Side-chain swaps in a minibinder against a nucleotidyltransferase domain

The target, a polymerase beta nucleotidyltransferase domain-containing protein from Methanomicrobia: MINIEEKTDLEKIVNAALKEISSVESIYLFGSIAKGEENKKSDYDIAVIVREYPEKDLDKIARIRYSLLRKIKRPLEVLLIGMDDLEYSSPFLYEIYHASRLLYGTDILIRCKNIVENIRPIIAEGNKVGYHV

The starting minibinder, 86 residues long: MEEKRSIRFDLSKDKDGELILTVYISAFRSKADAQFFARQIEKFLKRAVESKKEKVKVKIIEKNVENEELRNYFLELVKKLLKKFQ

Backbone model:
């Protein structure tokens, strides 16, 4: 459940990503907030899906985070994900497919059902500790 | 059971009494994997540091990471995140 302050923060995050990266296909919120499992310490977990990885991609991620310093309520974590990387099963694809919210652009995850259905979380004593992909 | 691409965590103490987070990574093929694995390390490390209230050493055991560019990309991500826990 996303409140008004968080909705405003997410809009700022989308705008910052679009300003820094020109090849954005879509942007998703995932992680605990998307699952409705957040607490006061939870981060914004953001996946920026790009048609191709930009040069100096780690620097661009850092610039997005820096541009929002003290402007949003929660710490920001950004994953920059190339579309070609979504053609294979992965722990990331499992997490974002099962609990995410499209914030911008094309809903590319609807095409990933067949890849995701064979991914299995590894649970030990009630905690997710890994994946079989 | 064979694991193709996974990340697993073990929190223990070494023989000197120092707390060690051992991270087992079986493989990764992409920058997406590297970023996700680094994020999982950070999340686990935050929980471990908060619950134990002491410094935690990180040991990474990796298999089937033969692409040096991807390995270096991943190690750079880990290096940056570890600075948060000095």
């Amino acid at each position: 459940m996303i409140n008004i302050e968080e909705k405003t923060d997410l809009e700022k995050i989308v705008n910052a990503a679009l300003k820094e990266i020109s090849s954005v296909e879509s942007i998703y919120l995932f992680g605990s907030i998307a699952k409705g499992e957040e607490n006061k310490k939870s981060d914004y977990d953001i996946a920026v899906i790009v048609r191709e990885y930009p040069e100096k991609d780690l620097d661009k991620i850092a610039r997005i985070r820096y541009s929002l310093l003290r402007k949003i309520k929660r710490p920001l974590e950004v994953l920059l994900i190339g579309m070609d990387d979504l053609e294979y099963s992965s722990p990331f694809l499992y997490e974002i497919y099962h609990a995410s919210r499209l914030l911008y652009g094309t809903d590319i995850l609807i095409r990933c059902k067949n890849i995701v259905e064979n991914i299995r979380p590894i649970i030990a004593e009630g905690n997710k500790v890994g994946y079989h992909v | 059971m064979e694991e193709k691409r996974s990340i697993r965590f073990d929190l223990s103490k070494d023989k000197d009494g120092e707390l060690i987070l051992t991270v087992y990574i079986s493989a990764f093929r992409s920058k997406a994997d590297a970023q996700f694995f680094a994020r999982q390390i950070e999340k686990f490390l935050k929980r471990a540091v908060e619950s134990k209230k002491e410094k935690v050493k990180v040991k990474i055991i990796e298999k089937n990471v033969e692409n040096e560019e991807l390995r270096n990309y991943f190690l750079e991500l880990v290096k940056k995140l570890l600075k948060k826990f000095q």

The target's site combines a hydrophobic patch (Leu79, Ile81, Pro91, Phe92) with an acidic cluster (Asp43, Asp45, Glu77). The binder's first helix spans both, its second helix meets target Asp57 and Leu58, and its N-terminal loop reaches the target's last residue, Val133. All structures and outcomes here are computed, not measured. Each variant is built on the reference, the best design so far, and its swaps are kept only if it does better.

The first variant swaps Glu3 to Asp, Arg5 to Leu and Ala32 to Tyr. On the target, Glu3 grazes His132, Arg5 meets Tyr88, Ser90 and Val133, and Ala32 nestles against Ile81 and Asp85. Once these swaps are introduced, predicted binding becomes far weaker. No reliable pose emerges, perhaps because tyrosine cannot fit where alanine sat.

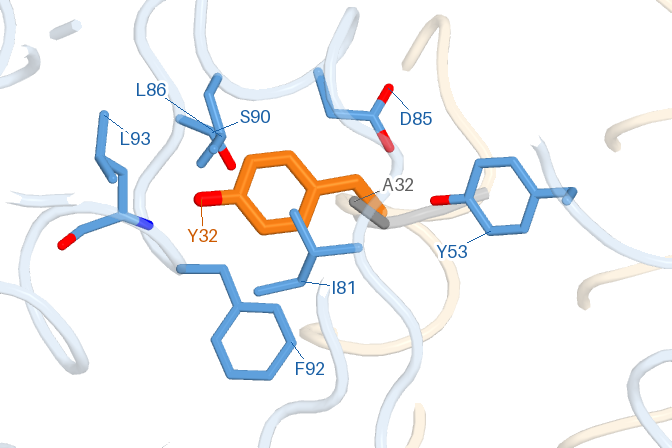
Ala32 (gray) to Tyr (orange), with target residues including Ile81, Asp85 and Phe92 in blue. Throughout, dashed lines are the polar contacts of just the one model drawn; the description keeps to bonds found in a majority of the models.

Next come Arg5 to Lys and, in the second helix, Tyr73 to Leu. The tyrosine hydrogen-bonds to target Asp57 and leans on Leu58. The modelled interface is worse than the reference's. Lys5 moves to target Ile122 and His132, while Leu73 has no stable contact, suggesting that leucine lacks the reach.

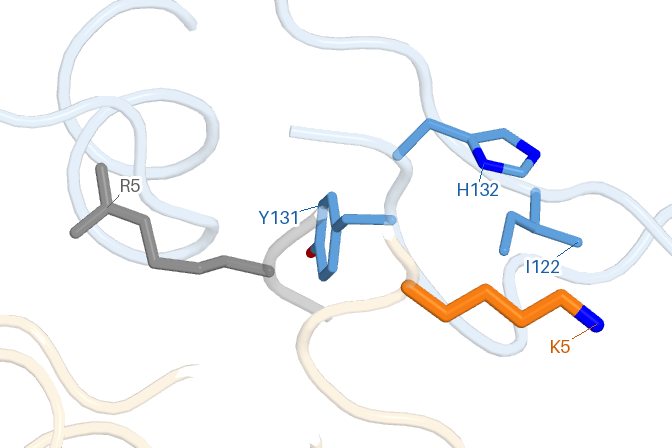
Arg5 to Lys near target Ile122 and His132, with the old binder overlaid on the new pose.

Lys43 to Tyr and Glu76 to Met replace a salt bridge to target Asp45 and a contact with target Leu58. Predicted affinity roughly equals the reference's. The bridge disappears, but new hydrogen bonds, including one from binder Asp33 to target Ser90, may compensate.

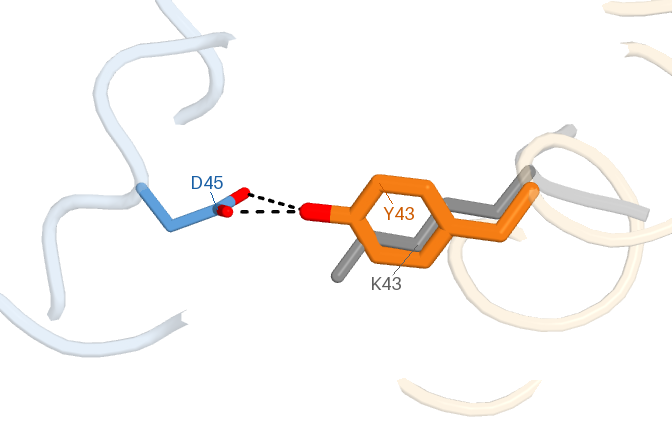
Lys43 to Tyr beside target Asp45.

Arg8 to Phe and Lys53 to Gly accompany Tyr73 to Leu. Arg8, in the binder's first strand, brushes target Val129, while Lys53 has no regular partner. The target is expected to find this variant a looser partner. Phe8 rests on Val129 and the strand gains backbone bonds to the target, but these apparently cannot offset losses at binder position 73 and elsewhere.

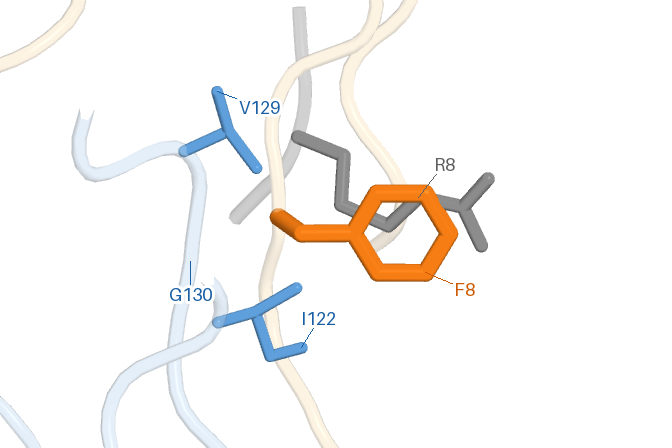
Arg8 to Phe near target Ile122, Val129 and Gly130.

Phe36 to Val comes with Glu50 to Val and Leu77 to Ile. Phe36 sits among target Pro91, Phe92, Glu95 and Tyr131, Glu50 pairs with target Lys41, and Leu77 touches target Leu58. With these swaps, the binder becomes weaker in the model. Ile77 keeps its contact, but Val50 loses the salt bridge and Val36 reaches only Phe92, probably underfilling the patch.

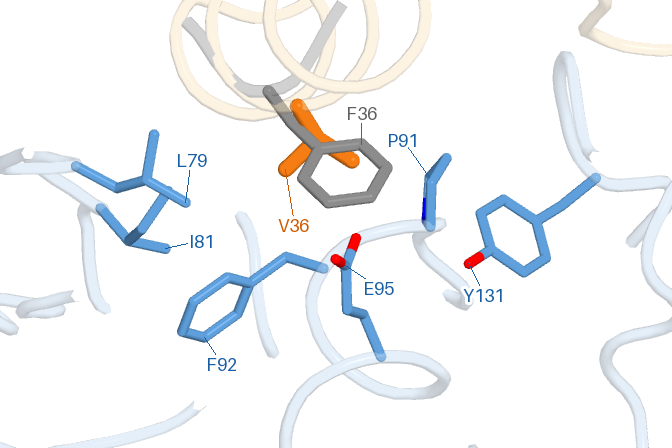
Phe36 to Val among target Pro91, Phe92, Glu95 and Tyr131.

Phe36 to Arg, Lys43 to Asn and Lys84 to Arg alter that same ring and the lysines paired with target Asp45 and Glu77. The predicted interface is far worse, with no dependable pose. Burying a charge in a largely hydrophobic patch is a plausible cause.

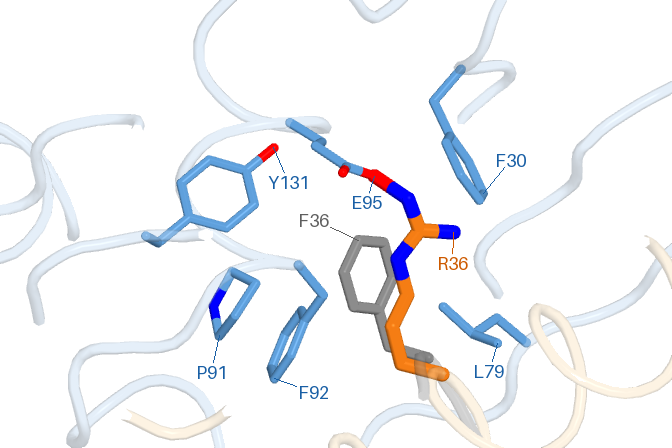
Phe36 to Arg among target Leu79, Pro91, Phe92 and Glu95.

Ala32 to Gly and Phe36 to Met change the first helix where it meets target Ile81 and Pro91. Computed affinity trails the reference's by a wide margin. Gly32 only skims the surface, and Met36 holds target Phe92 and Glu95 but not Pro91 or Tyr131. Packing probably suffers, and glycine may also loosen the helix.

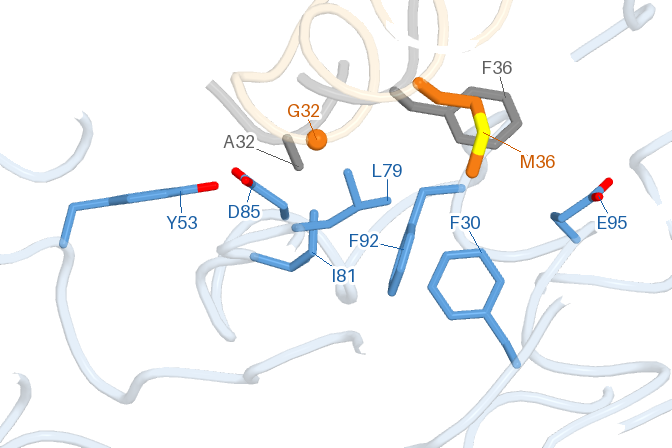
Phe36 to Met and Ala32 to Gly near target Ile81, Asp85, Phe92 and Glu95.

Another variant combines Arg29 to Trp, Asp33 to Asn and Gln35 to Val. Arg29 grazes target Tyr88, Asp33 grazes target Ser90 and Pro91, and Gln35 lies on target Leu79 and Leu80, bonding to the latter's backbone. The target should find this a looser partner, the model predicts. The pose shifts, with Trp29 on target Val133, Asn33 on target Phe92 and Val35 on Leu79 alone. Valine's inability to make glutamine's hydrogen bond may contribute.

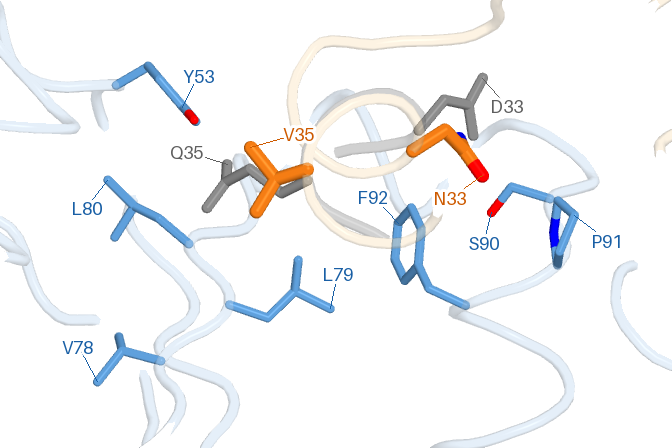
Gln35 to Val and Asp33 to Asn near target Leu79, Leu80, Ser90 and Phe92.

Glu3 to Pro, Lys31 to Arg and Ala32 to Arg follow. Lys31, next to the closely packed alanine, touches target Tyr53 and forms a salt bridge with target Asp57. Once the swaps are made, predicted binding becomes far weaker. The binder cannot be placed reliably, which again suggests crowding at position 32.

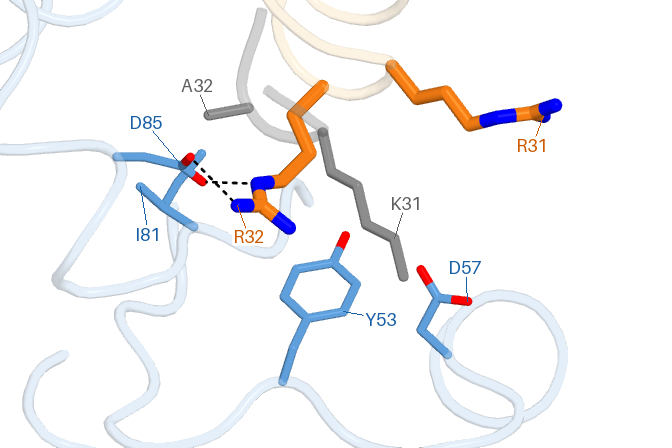
Ala32 to Arg and Lys31 to Arg near target Tyr53, Asp57, Ile81 and Asp85.

Lys4 to Arg, Phe37 to Ile and Tyr73 to Trp replace residues that respectively brush target Val133, rest on Pro91 and bond to Asp57. The modelled interface is about as good as the reference's. Arg4 hydrogen-bonds to the backbone of target Asn118 and His132, Ile37 loses contact, and Trp73 retains only target Leu58. Gains and losses seem to cancel.

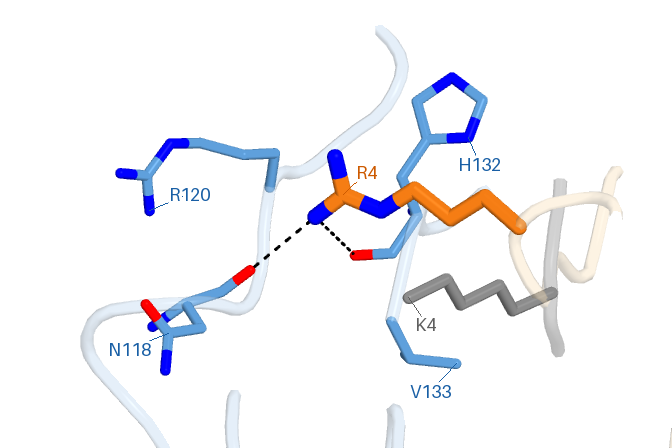
Lys4 to Arg near target Asn118, His132 and Val133.

Gln35 to Phe and Tyr73 to Leu put hydrophobic side chains in place of those bonded to target Leu80 and Asp57. Expected affinity falls far below the reference's. Phe35 spreads over target Leu58, Leu79 and Leu80, while Leu73 hardly reaches Leu58. Backbone bonds form along the binder's first strand, yet the lost polar contacts may matter more.

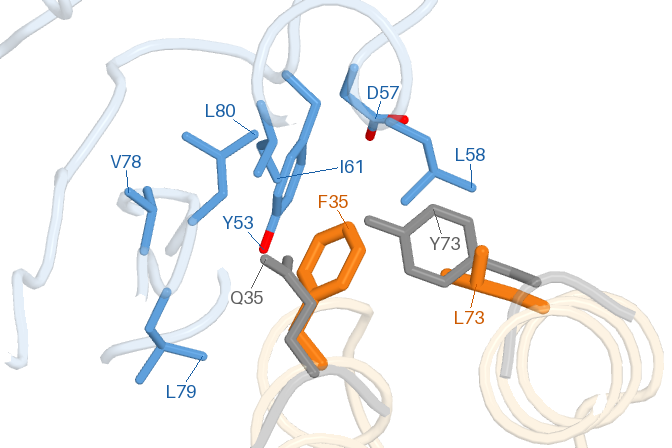
Gln35 to Phe and Tyr73 to Leu near target Asp57, Leu58, Leu79 and Leu80.

Arg8 to Gln and Gln35 to Tyr revisit the residues beside target Val129 and Leu80. The target is predicted to find this binder a looser partner. Gln8 touches target Ile122, and Tyr35 bonds to the backbone of target Val78. Hydrogen bonds to target Asp85 and Asp57 vanish, so the larger ring may disturb the fit nearby.

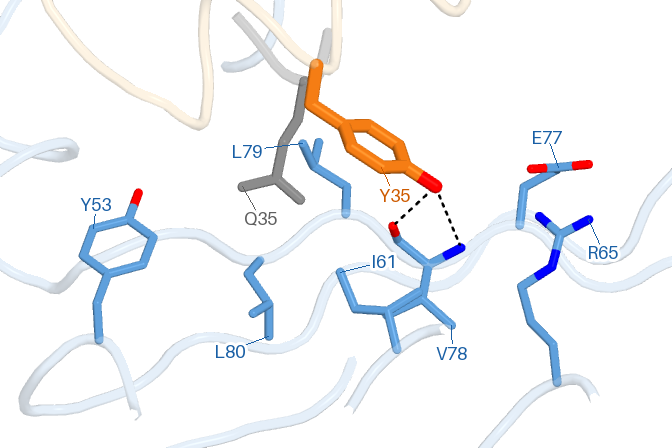
Gln35 to Tyr beside target Val78, Leu79 and Leu80.

Ser30 to Thr changes a loop residue resting on target Asp85, and Lys84 to Arg changes one near target Glu77 and Arg65. With both in place, predicted binding becomes neither tighter nor weaker. Thr30 adds target Tyr88, while Arg84 keeps both the salt bridge and the like-charged neighbor. These conservative swaps probably change too little.

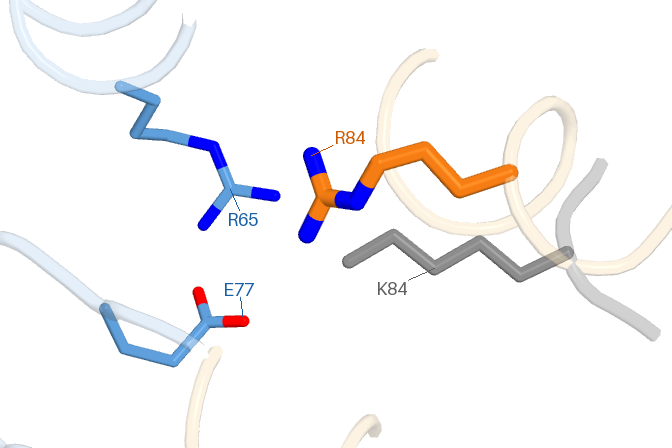
Lys84 to Arg beside target Arg65 and Glu77.

Gln35 to Phe and Phe36 to Tyr, over target Leu79 and Phe92, join Glu42 to Lys, which replaces an acid close to target Glu77. The computed interface is far worse. Both rings find hydrophobic partners, and Lys42 pairs with target Asp43 and Glu77. However, Phe35 cannot bond to Leu80, and binder Arg39 loses Asp43, possibly through competition with the new lysine.

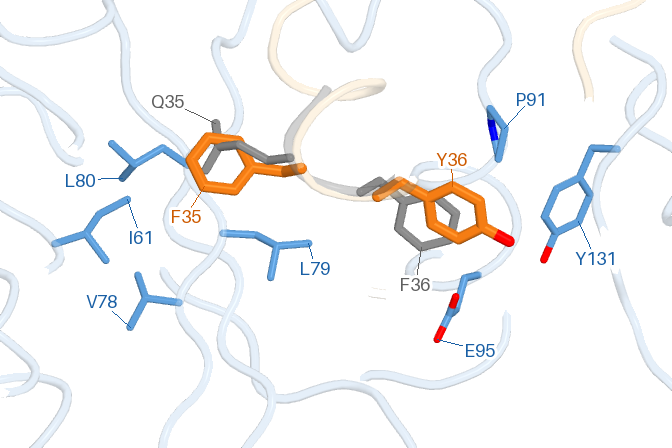
Gln35 to Phe and Phe36 to Tyr near target Leu79, Leu80, Pro91 and Tyr131.

Met1 to Ser alters a residue without lasting contacts, and Lys31 to Val replaces the partner of target Tyr53 and Asp57. Predicted affinity trails far behind the reference's. No trustworthy pose remains to explain this, though the missing charge and valine's poor fit in helices are reasonable suspects.

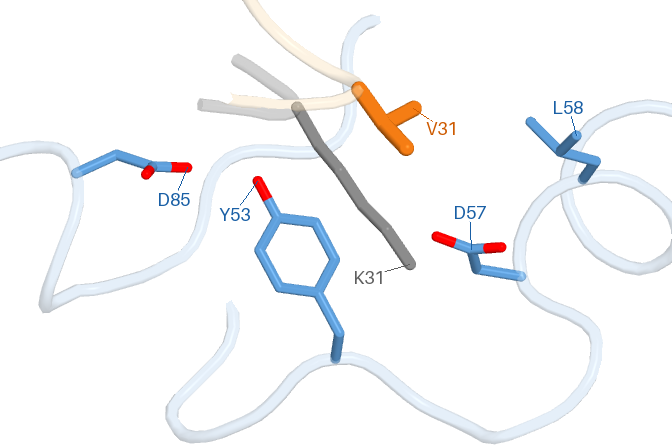
Lys31 to Val near target Tyr53 and Asp57.

Still on the starting design, Ser6 to Glu comes with Ala27 to Val and Ser30 to Ile. Ser6 grazes target Tyr131, Ala27 has no stable contact, and Ser30 touches only target Asp85. The target is expected to find this a tighter partner, and it becomes the reference. In a shifted pose, Ile30 covers target Asp85, Tyr88, Ser90 and Leu93, Val27 meets target Val133, and Glu6 makes only glancing contacts. Binder Arg5 and Ile7 pair backbones with target Val133 and Tyr131. Added hydrophobic packing probably helps, although no swap is isolated.

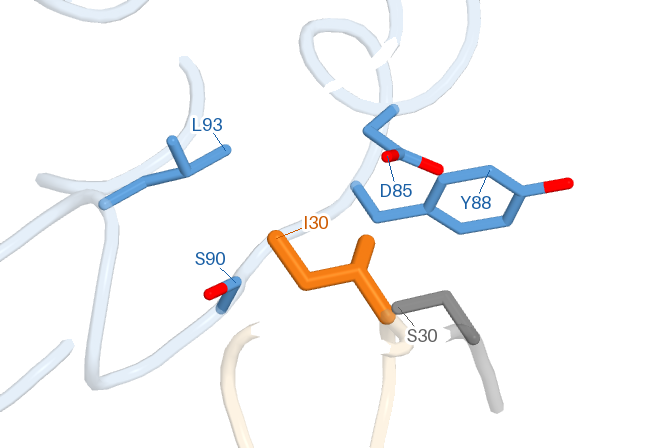
Ser30 to Ile among target Asp85, Tyr88, Ser90 and Leu93.

On this reference, Arg5 to Lys is paired with Leu70 to His. Arg5 now holds target Val133 only through its backbone, and Leu70 has no steady partner. Once the swaps are introduced, the binder becomes tighter in the model, and both are kept. Lys5 preserves the backbone bond and also nestles against Val133, while His70 stays off the interface. Lysine may suit the shifted pose, or its earlier loss may reflect the accompanying Tyr73 to Leu. An indirect effect of His70 is also possible.

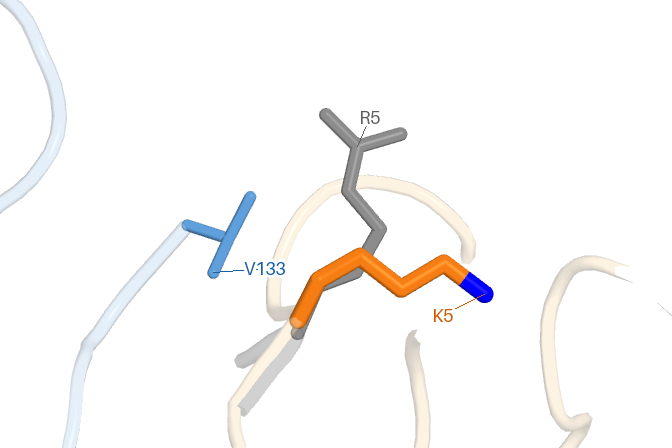
Arg5 to Lys beside target Val133.

Arg8 to Phe and Gln35 to Pro replace residues now lying on target Ile122 and Leu79. Computed affinity falls far short of the new reference's. Phe8 adds target Val129 and Gly130, and Pro35 keeps Leu79, but binder Asp33 loses its packing against target Ser90 and Pro91. Proline probably distorts the first helix.

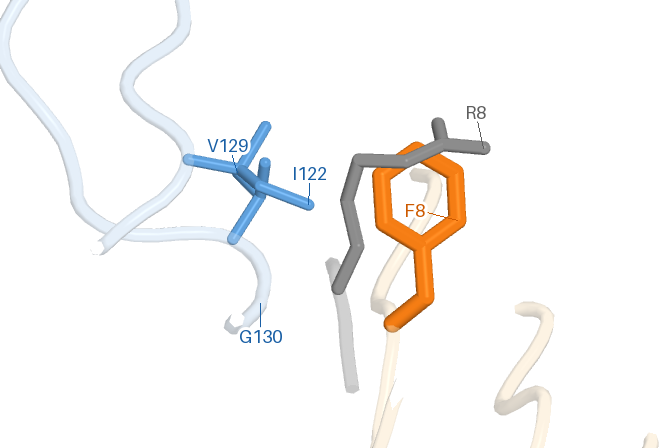
Arg8 to Phe against target Ile122, Val129 and Gly130.

The best design, predicted to bind far better than the start, carries Arg5 to Lys, Ser6 to Glu, Ala27 to Val, Ser30 to Ile and Leu70 to His: MEEKKEIRFDLSKDKDGELILTVYISVFRIKADAQFFARQIEKFLKRAVESKKEKVKVKIIEKNVENEEHRNYFLELVKKLLKKFQ

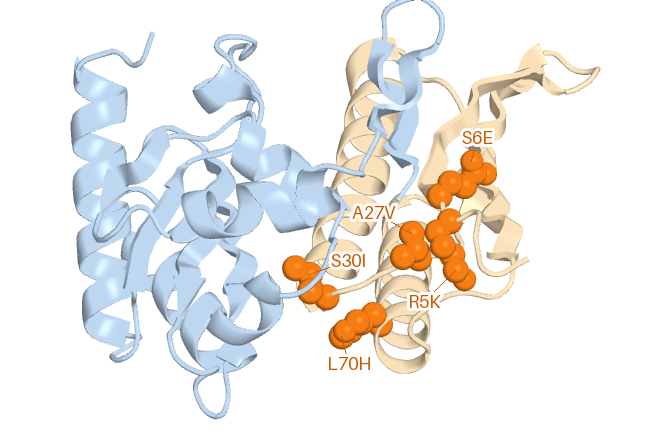
The final complex, with the target pale blue, the binder pale orange and the changed side chains as orange spheres.

For this target, the predictions favor hydrophobic side chains at binder positions 27 and 30, against target Val133 and the surface around Tyr88 and Leu93. They also favor backbone pairing of binder Lys5, Ile7 and Phe9 with target Val133, Tyr131 and Val129, although such pairing also appears in losing variants and is not enough alone.

Along the first helix, the predictions favor a small Ala32 and an aromatic Phe36 against target Phe92, Asp33 bonded to target Ser90, and Gln35 over target Leu79. Positive charges suit the target's acids, with binder Lys31 facing Asp57 and binder Arg39 facing Asp43, Asp45 and Glu77. Binder Phe37 and Lys43 appear more tolerant of change. The predictions disfavor bulk or glycine at binder position 32, leucine at 73, and every replacement tried at 31, 35 and 36, though each of these lessons is inferred from swaps made in combination.